Engineer: The target is a HigA-family addiction module antidote protein from Roseococcus, or possibly one domain of it: MEPFLPRRPLRTPGEVLAHLFMAPLGLSGKRLAAELGVPRSRVTDILHGARGITARTAILLGQRFGNSPEFWLRLQMYHDLAVARRAMTPPPMPRPAPRPEIRLAAPPAG

The starting binder is a nanobody: QVQLQESGGGLVQPGGSLRLSCAASGRIPSDYYISWFRQAPGKEREFVAVADSGGVLTFYADSVQGRFTVSRDDAKNTVYLQMNSLKPEDTAVYYCAIIERLPSGSVKTYWGQGTQVTVSA

Predicted structure:
């Protein structure tokens, strides 16, 4: 069984905010910061992954986008767990010379 | 260019179910999210659900969590939104979107034309 190793970066809460909410809805970082009543640097830092989403920020985002603060906090929690689990994964063991591989669709449980 | 076609909307009573389809054709991006949004009259378009291209992560708006389910049929290039326990506040035009991640690190969004869902007694 060949493990599937993703080649893309993990999706941060800031990437979720930028790509799934702001871009489709036409919101700039400047406009979002103004609407939330927070410094522009807070939004910029979240978007770049330099700042996590706190409870206060999650409340503001939920009010703006119509979802709960818990939605944003769960995104942060899942991201933090995924990063920690990846860092704790042992290196792959050496294996014999490969045969041509067939991709498998059954990923392990998370 | 990818093109999206929603179908499956209609009139349903509260508590009912509908399954929306979003069929993709043309040139489908290799790195993307599939998302559902909805827009009720006089309101801004809002997020409903998203899945990544690998189908590993799925997120739902809290207002639909536990009632709506995204699924995929990769052989048909089709994504589904199963909508159960429908409420009048779910009444909206539902849009499917492909959100392509570009090499620049930005995204480009491709929208379908929308399908009307009306939940009324």
């Amino acid at each position: 069984m060949e493990p599937f190793l993703p080649r893309r970066p993990l999706r941060t809460p800031g990437e979720v905010l930028a790509h799934l909410f702001m871009a489709p809805l036409g919101l700039s970082g400047k406009r979002l910061a103004a609407e939330l009543g927070v410094p522009r640097s807070r939004v910029t830092d979240i978007l770049h992954g330099a700042r996590g989403i706190t409870a206060r920020t999650a409340i503001l985002l939920g009010q703006r986008f119509g979802n709960s603060p818990e939605f944003w906090l769960r995104l942060q929690m899942y991201h933090d767990l995924a990063v920690a689990r990846r860092a704790m994964t042992p290196p792959p063991m050496p294996r014999p010379a490969p045969r041509p591989e067939i991709r498998l669709a059954a990923p392990p449980a998370g | 260019q990818v093109q999206l076609q929603e179908s499956g909307g209609g009139l349903v009573q509260p508590g009912g179910s509908l399954r929306l389809s979003c069929a993709a054709s043309g040139r489908i991006p290799s790195d993307y999210y599939i998302s559902w949004f909805r827009q009720a009259p006089g309101k801004e378009r809002e997020f409903v659900a998203v899945a990544d291209s690998g189908g590993v992560l799925t997120f739902y708006a809290d207002s639909v969590q536990g009632r709506f389910t995204v699924s995929r049929d990769d052989a048909k290039n089709t994504v589904y939104l199963q909508m159960n326990s429908l409420k009048p506040e779910d009444t909206a035009v539902y849009y499917c979107a492909i959100i392509e991640r570009l090499p620049s690190g930005s995204v480009k969004t491709y929208w379908g034309q929308g399908t009307q869902v009306t939940v009324s007694a």

Numbering runs sequentially along each chain, without an antibody scheme. What is the site like?

Analyst: The target offers a largely hydrophobic helical surface, including Val16, Leu20, Phe21, Pro24, Leu25, Phe71 and Leu75. Around it lie polar residues such as Arg11, His19, Arg64 and Ser68. The nanobody meets it with both CDR loops and framework. Every structure and binding effect discussed here is a computed prediction, not a measurement.

Engineer: Each round edits the working design, the best so far. What do S30A, D52T and V107K do to the starting binder?

Analyst: That variant is far inferior by the score. The binder's Ser30 and Asp52 have no steady contact, while Val107 in CDR3 rests against target His19. Lysine puts a charge in that packing position, but the variant has no reliable pose to confirm a cause.

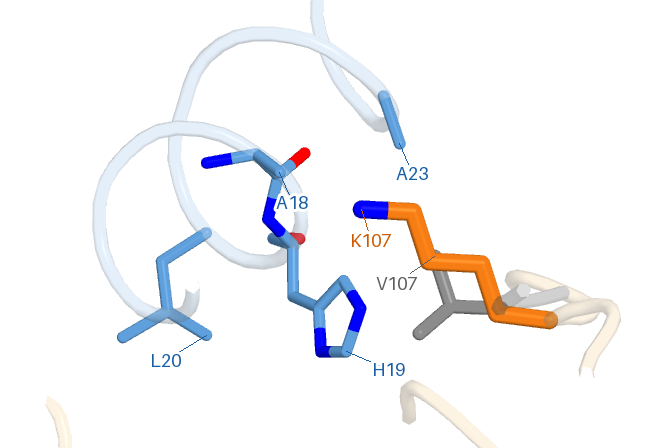
V107K is overlaid on the earlier pose near target His19 and Leu20, with the old side chain gray, the new one orange and target residues blue. Only one of the repeated predictions is pictured each time, with dashes for its possible hydrogen bonds; the discussion ignores those that don't recur across predictions.

Engineer: What about D31N, G105D and V107L?

Analyst: By the score, they are far inferior. The binder's Asp31 only grazes target Arg8, but Gly105 makes a backbone hydrogen bond to target His19, which Val107 also touches. Changing both may disturb the loop, though the new pose is too uncertain to tell.

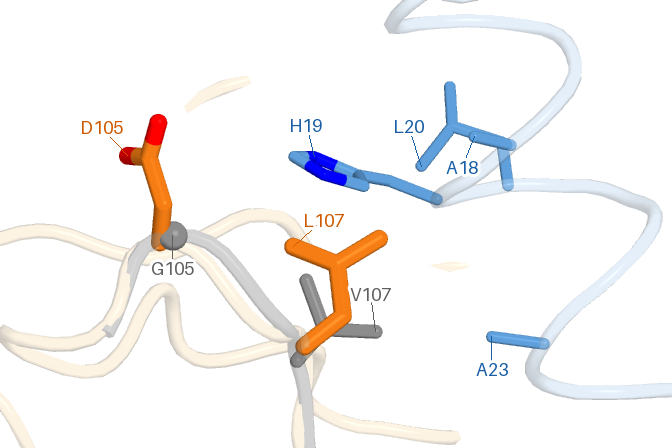
V107L and G105D are overlaid on the earlier pose near target His19 and Ala23.

Engineer: And Y32D with G105H and V107Y?

Analyst: The result is far inferior by the score. Binder Tyr32 has no steady contact to lose. The other edits bring rings into positions facing target His19, so crowding is possible, but no dependable pose emerges.

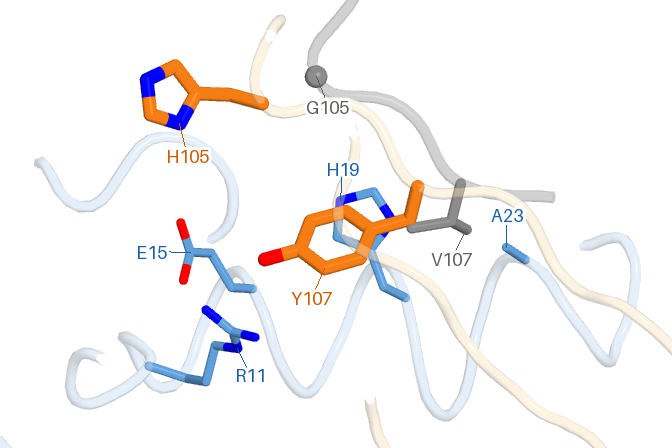
V107Y and G105H appear with target Arg11, Glu15, His19 and Ala23.

Engineer: The next round has D52W, I99Y and V107N.

Analyst: It too is far inferior by the score, with no clear pose. The binder's Ile99, in CDR3, ordinarily lies against target Leu20 and Pro24. Tyrosine may fit there poorly, although the bulky tryptophan and polar asparagine are also suspects.

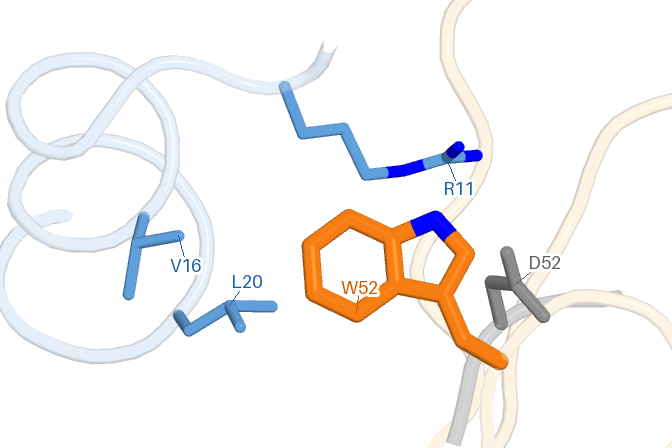
D52W is overlaid on the earlier pose near target Arg11, Val16 and Leu20.

Engineer: How do I99W and R101N fare?

Analyst: The score makes them far inferior. Binder Arg101 merely brushes target Pro9, whereas Ile99 sits on the hydrophobic surface, where tryptophan needs much more room. Without a trustworthy pose, that explanation is tentative.

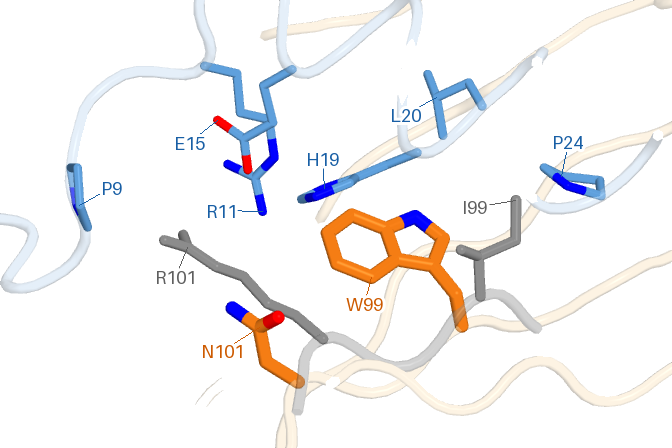
R101N and I99W are overlaid on the earlier pose near target Pro9, Leu20 and Pro24.

Engineer: What happens with D31Y and Y33Q in CDR1?

Analyst: This pair is far inferior by the score. The binder's Tyr33 packs against target Arg11 and Leu20, and glutamine lacks its broad ring. That loss may matter more than Asp31's glancing contact, but the variant's placement is unresolved.

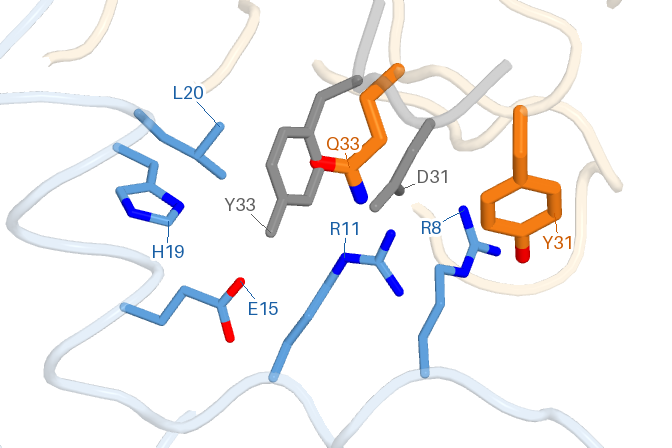
D31Y and Y33Q are overlaid on the earlier pose near target Arg8, Arg11 and Leu20.

Engineer: Now D52Y, I99P and R101Y?

Analyst: They come out far inferior by the score, again without a credible pose. Proline replaces the binder side chain touching target Leu20 and Pro24 and restricts the backbone, which could reshape CDR3. The starting binder is still the working design.

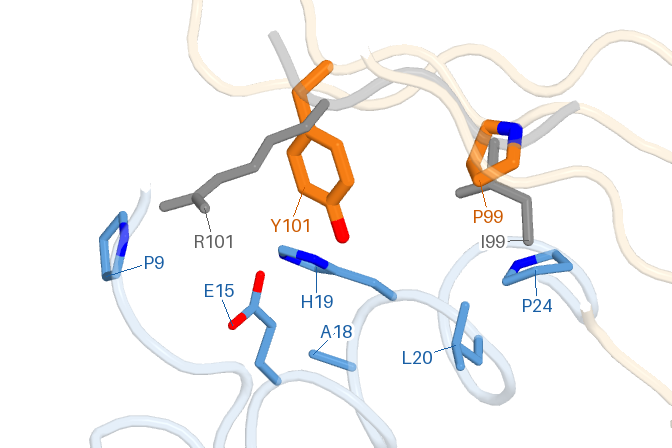
R101Y and I99P are overlaid on the earlier pose near target Pro9, Leu20 and Pro24.

Engineer: What about S53G with G105R?

Analyst: That pair is far superior by the score and becomes the working design. The binder's Arg105 reaches target His48, using a long side chain where glycine has none. Its Gly53, in CDR2, only grazes target Phe4.

The pose also shifts. Binder Tyr33 gains target His19, framework Phe37 gains target Leu20, and framework Glu44 gains target Leu25, while binder Ile99 leaves target Leu20. The benefit may come from this reseating, and neither edit can claim it alone.

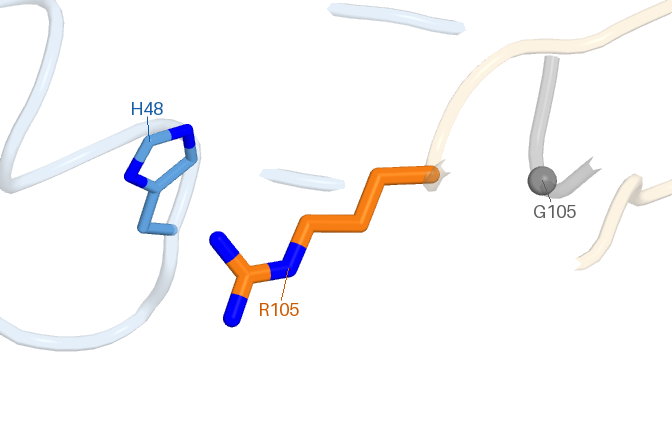
G105R appears with target His48.

Engineer: On that background, what do I34F, L57E and F59L do?

Analyst: They are superior by the score, so all are carried forward. In the binder's CDR2, Phe59 has been touching target Leu10, Val16, Leu20, Phe71 and Leu75. The smaller Leu59 keeps Val16, Phe71 and Leu75. As the pose moves, binder Glu57 and Asp52 meet target Pro9, while position 34 stays out of steady contact. Leucine may seat better in this hydrophobic patch despite its shorter reach.

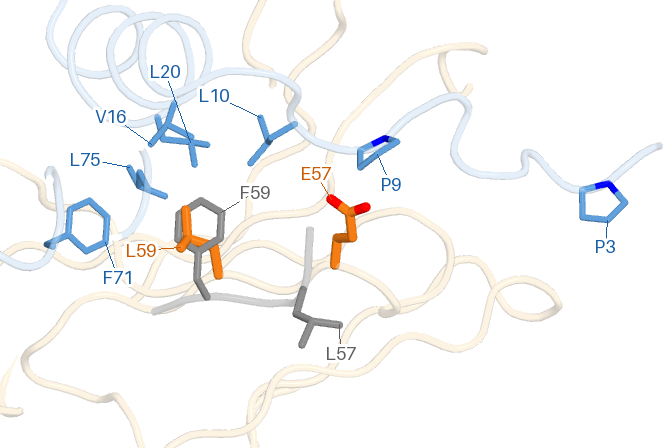
F59L and L57E appear with target Pro9, Val16, Phe71 and Leu75.

Engineer: And G53S with T109I?

Analyst: By the score this variant is superior, and it becomes the working design. Binder position 53 returns to serine, with no steady contact either way. In CDR3, Ile109 packs against target Ala23 and Pro24, which threonine does not steadily reach. Matching a hydrophobic side chain to those nonpolar residues is the likelier source of the gain.

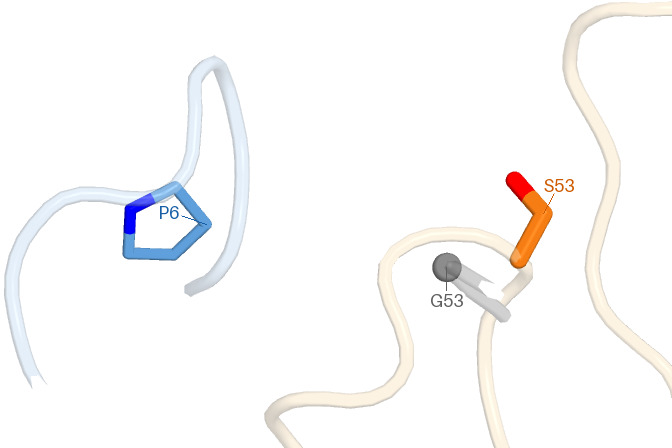
G53S appears with target Pro6.

Engineer: How about V50L, L59M and V107H?

Analyst: The combination is inferior by the score. Binder Leu50 keeps valine's contact with target Leu20, and His107 adds target Ala23 to His19. However, binder Met59 holds only target Phe71, losing Val16 and Leu75. The shifted pose also drops the hydrogen bond that Tyr33 in the working design makes to target His19. These losses plausibly outweigh the addition.

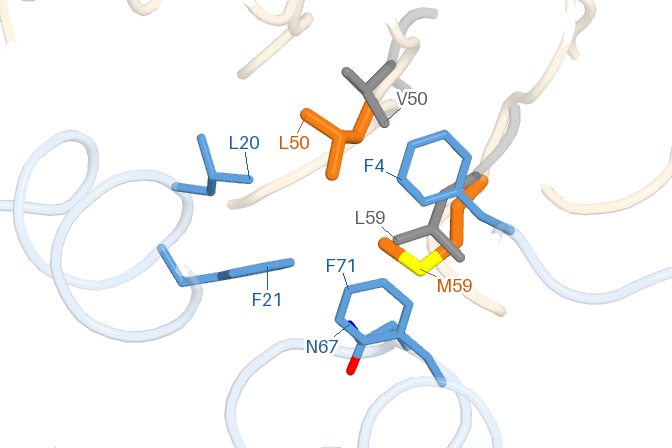
L59M and V50L appear near target Leu20 and Phe71, with the old binder overlaid on the new pose.

Engineer: What comes of T58A, L102R and R105G?

Analyst: They are about level by the score, and the working design stays. Binder positions 58 and 102 make no steady contact before or after. Arg105 has both a backbone hydrogen bond to target His19 and packing against His48, whereas glycine just skims His19 in a shifted pose. So the arginine seems dispensable here, unless the other edits compensate.

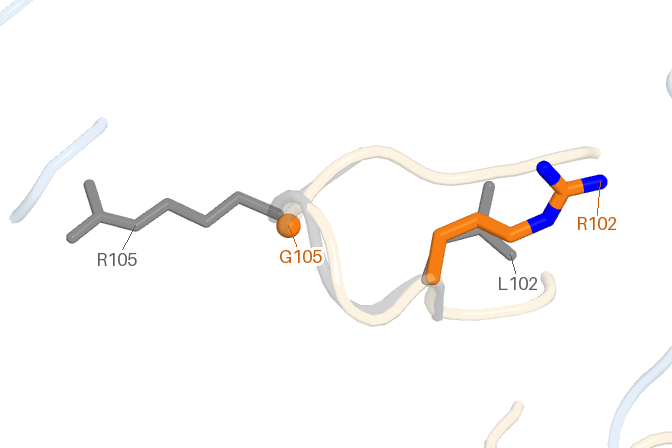
R105G and L102R appear with the old binder overlaid on the new pose and no target residue close enough to draw.

Engineer: Next come P29L, E57L and L59F.

Analyst: That round is far inferior by the score. Binder position 29 stays out of contact, and 57 trades a light touch on target Leu10 for one on Leu20. The binder's Phe59 keeps target Phe71 but loses Val16 and Leu75.

With the pose displaced, binder Tyr33 loses target His19 entirely and binder Phe37 leaves target Leu20. New contacts from binder Phe37, Asp62 and Ile99 to target Leu25, Asn67 and Leu20, respectively, apparently do not compensate.

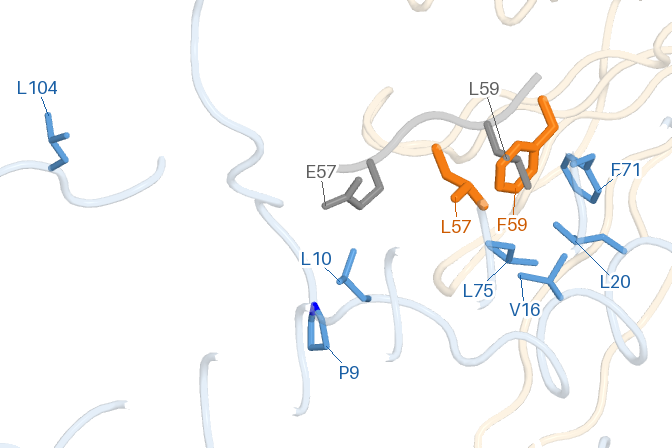
L59F and E57L appear with target Leu10, Val16, Leu20, Phe71 and Leu75.

Engineer: What about V56L and E57W?

Analyst: The score is essentially unchanged, so neither is kept. Binder position 56 remains out of contact, while Trp57 packs against target Leu10, which glutamate only grazes. The pose moves, bringing binder Arg101 against target Arg8 but costing Tyr33 its packing on target His19. Gains and losses may cancel.

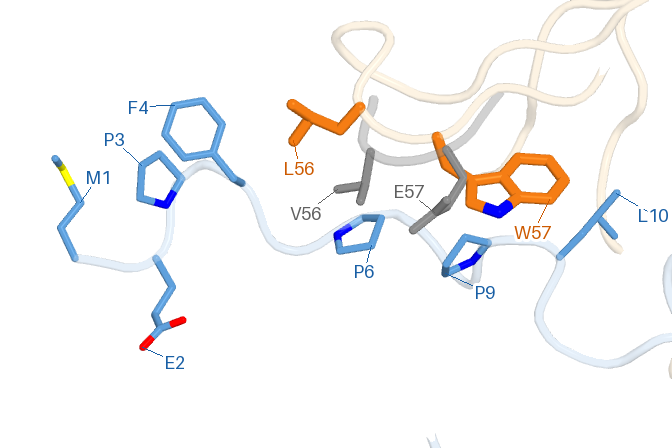
E57W and V56L appear with target Phe4, Pro6, Pro9 and Leu10.

Engineer: And T58I with L59F?

Analyst: These are inferior by the score. Binder position 58 still has no steady contact, and Phe59 retains target Leu75 while losing Val16 and Phe71. Binder Glu57 gains a hydrogen bond to the backbone of target Arg11, but the ring's poorer fit probably matters more.

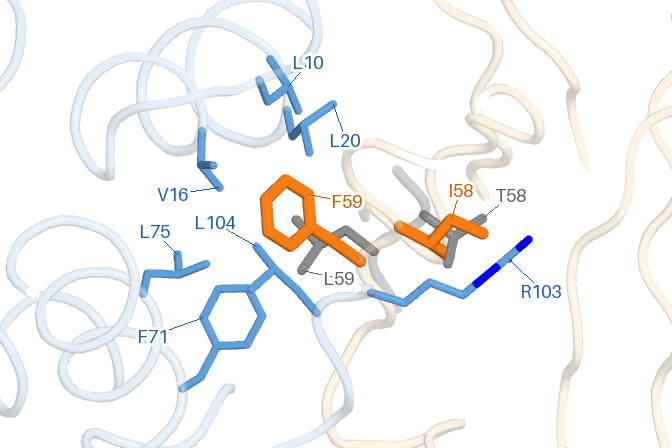
L59F and T58I appear with target Val16, Phe71 and Leu75.

Engineer: How do Y33K, E57R and V107M compare?

Analyst: By the score they are far inferior. Tyrosine's packing on target Arg11 and His19 and its hydrogen bond disappear as the pose shifts, leaving binder Lys33 brushing target Arg11 and Glu15. Binder Arg57 grazes target Arg7, Pro9 and Leu10, while Met107 adds target Ala23 to His19. Losing the ring and adding positive charge beside an arginine-rich loop could both hurt.

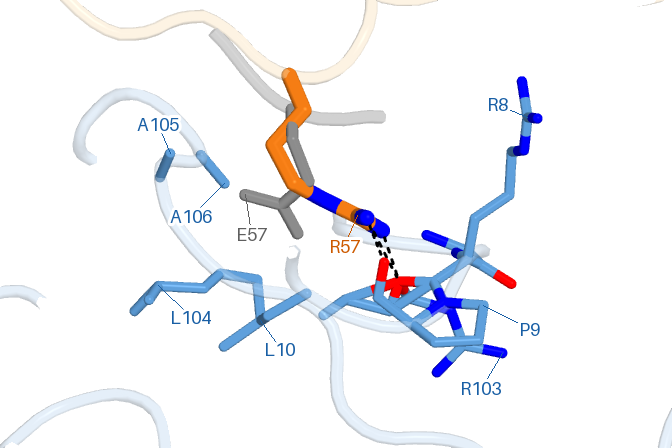
E57R appears with target Arg7, Arg8, Pro9 and Leu10.

Engineer: What do T58S and I109M do?

Analyst: They roughly tie by the score and are not carried forward. Binder Ser58 makes no steady contact, and Met109 covers target Ala23 and Pro24 as isoleucine does, suggesting that either hydrophobic side chain serves. In the shifted pose, binder Val56 meets target Arg11 and binder Arg101 moves away from its like charge, without evident net benefit.

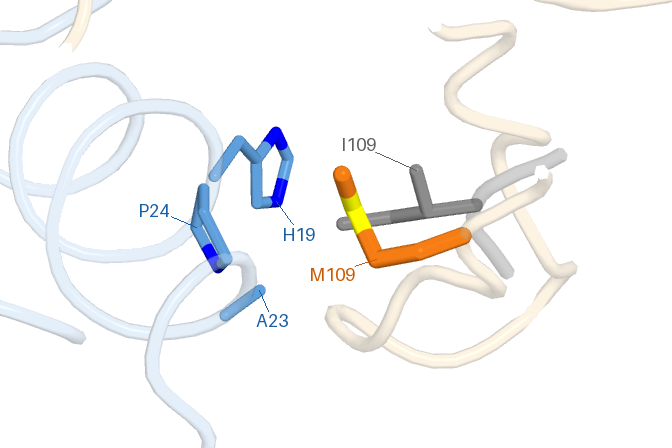
I109M appears with target His19, Ala23 and Pro24.

Engineer: And L59F with R105N?

Analyst: That variant is far inferior by the score. The pose shifts, and binder Phe59 keeps only target Phe71. Binder Asn105 gives up the hydrogen bond to target His19 and the packing on His48, retaining a faint touch on His19. Since the glycine variant loses those too and stays level, position 59 is the stronger suspect, though asparagine may contribute.

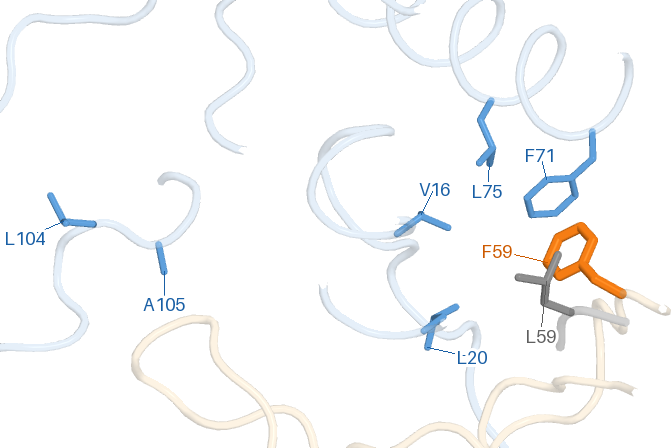
L59F appears with target Val16, Leu20, Phe71 and Leu75.

Engineer: Which design is best overall?

Analyst: The working design from round ten, which carries I34F, L57E, F59L, G105R and T109I: QVQLQESGGGLVQPGGSLRLSCAASGRIPSDYYFSWFRQAPGKEREFVAVADSGGVETLYADSVQGRFTVSRDDAKNTVYLQMNSLKPEDTAVYYCAIIERLPSRSVKIYWGQGTQVTVSA

It is far superior to the start by the score, and its interface is predicted with confidence.

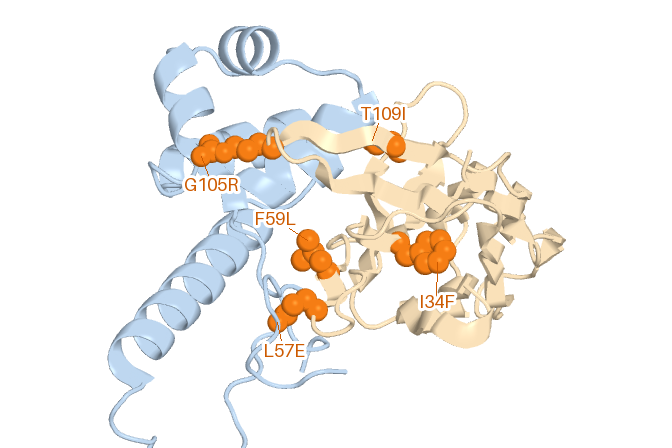
The whole final complex shows the target in pale blue and the binder in pale orange, with side chains that differ from the start as orange spheres.

Engineer: So what does this target want from a binder?

Analyst: The predictions favor well-fitted hydrophobic side chains. Binder Leu59 spans target Val16, Phe71 and Leu75, and isoleucine or methionine at binder position 109 covers target Ala23 and Pro24. The binder's Phe37, Phe47, Val50 and Trp111 together cover target Leu20, Phe21 and Pro24.

They also favor surrounding target His19 with the binder's aromatic, hydrogen-bonding Tyr33 and compact Val107. Binder Arg105 adds a backbone bond there and reaches target His48, though it appears replaceable. Salt bridges complete the modelled interface, from binder Glu44, Asp62 and Arg101 to target Arg64, Arg74 and Glu15, respectively. Binder position 58 makes no steady contact, and 57 seems to accept glutamate or tryptophan.

The predictions argue against trading the binder's Leu59 for phenylalanine or methionine, removing the ring at 33, placing an aromatic or proline at 99, replacing Val107, or adding positive charge near the target's arginine-rich loop. All these edits come in combinations, so each preference is an inference.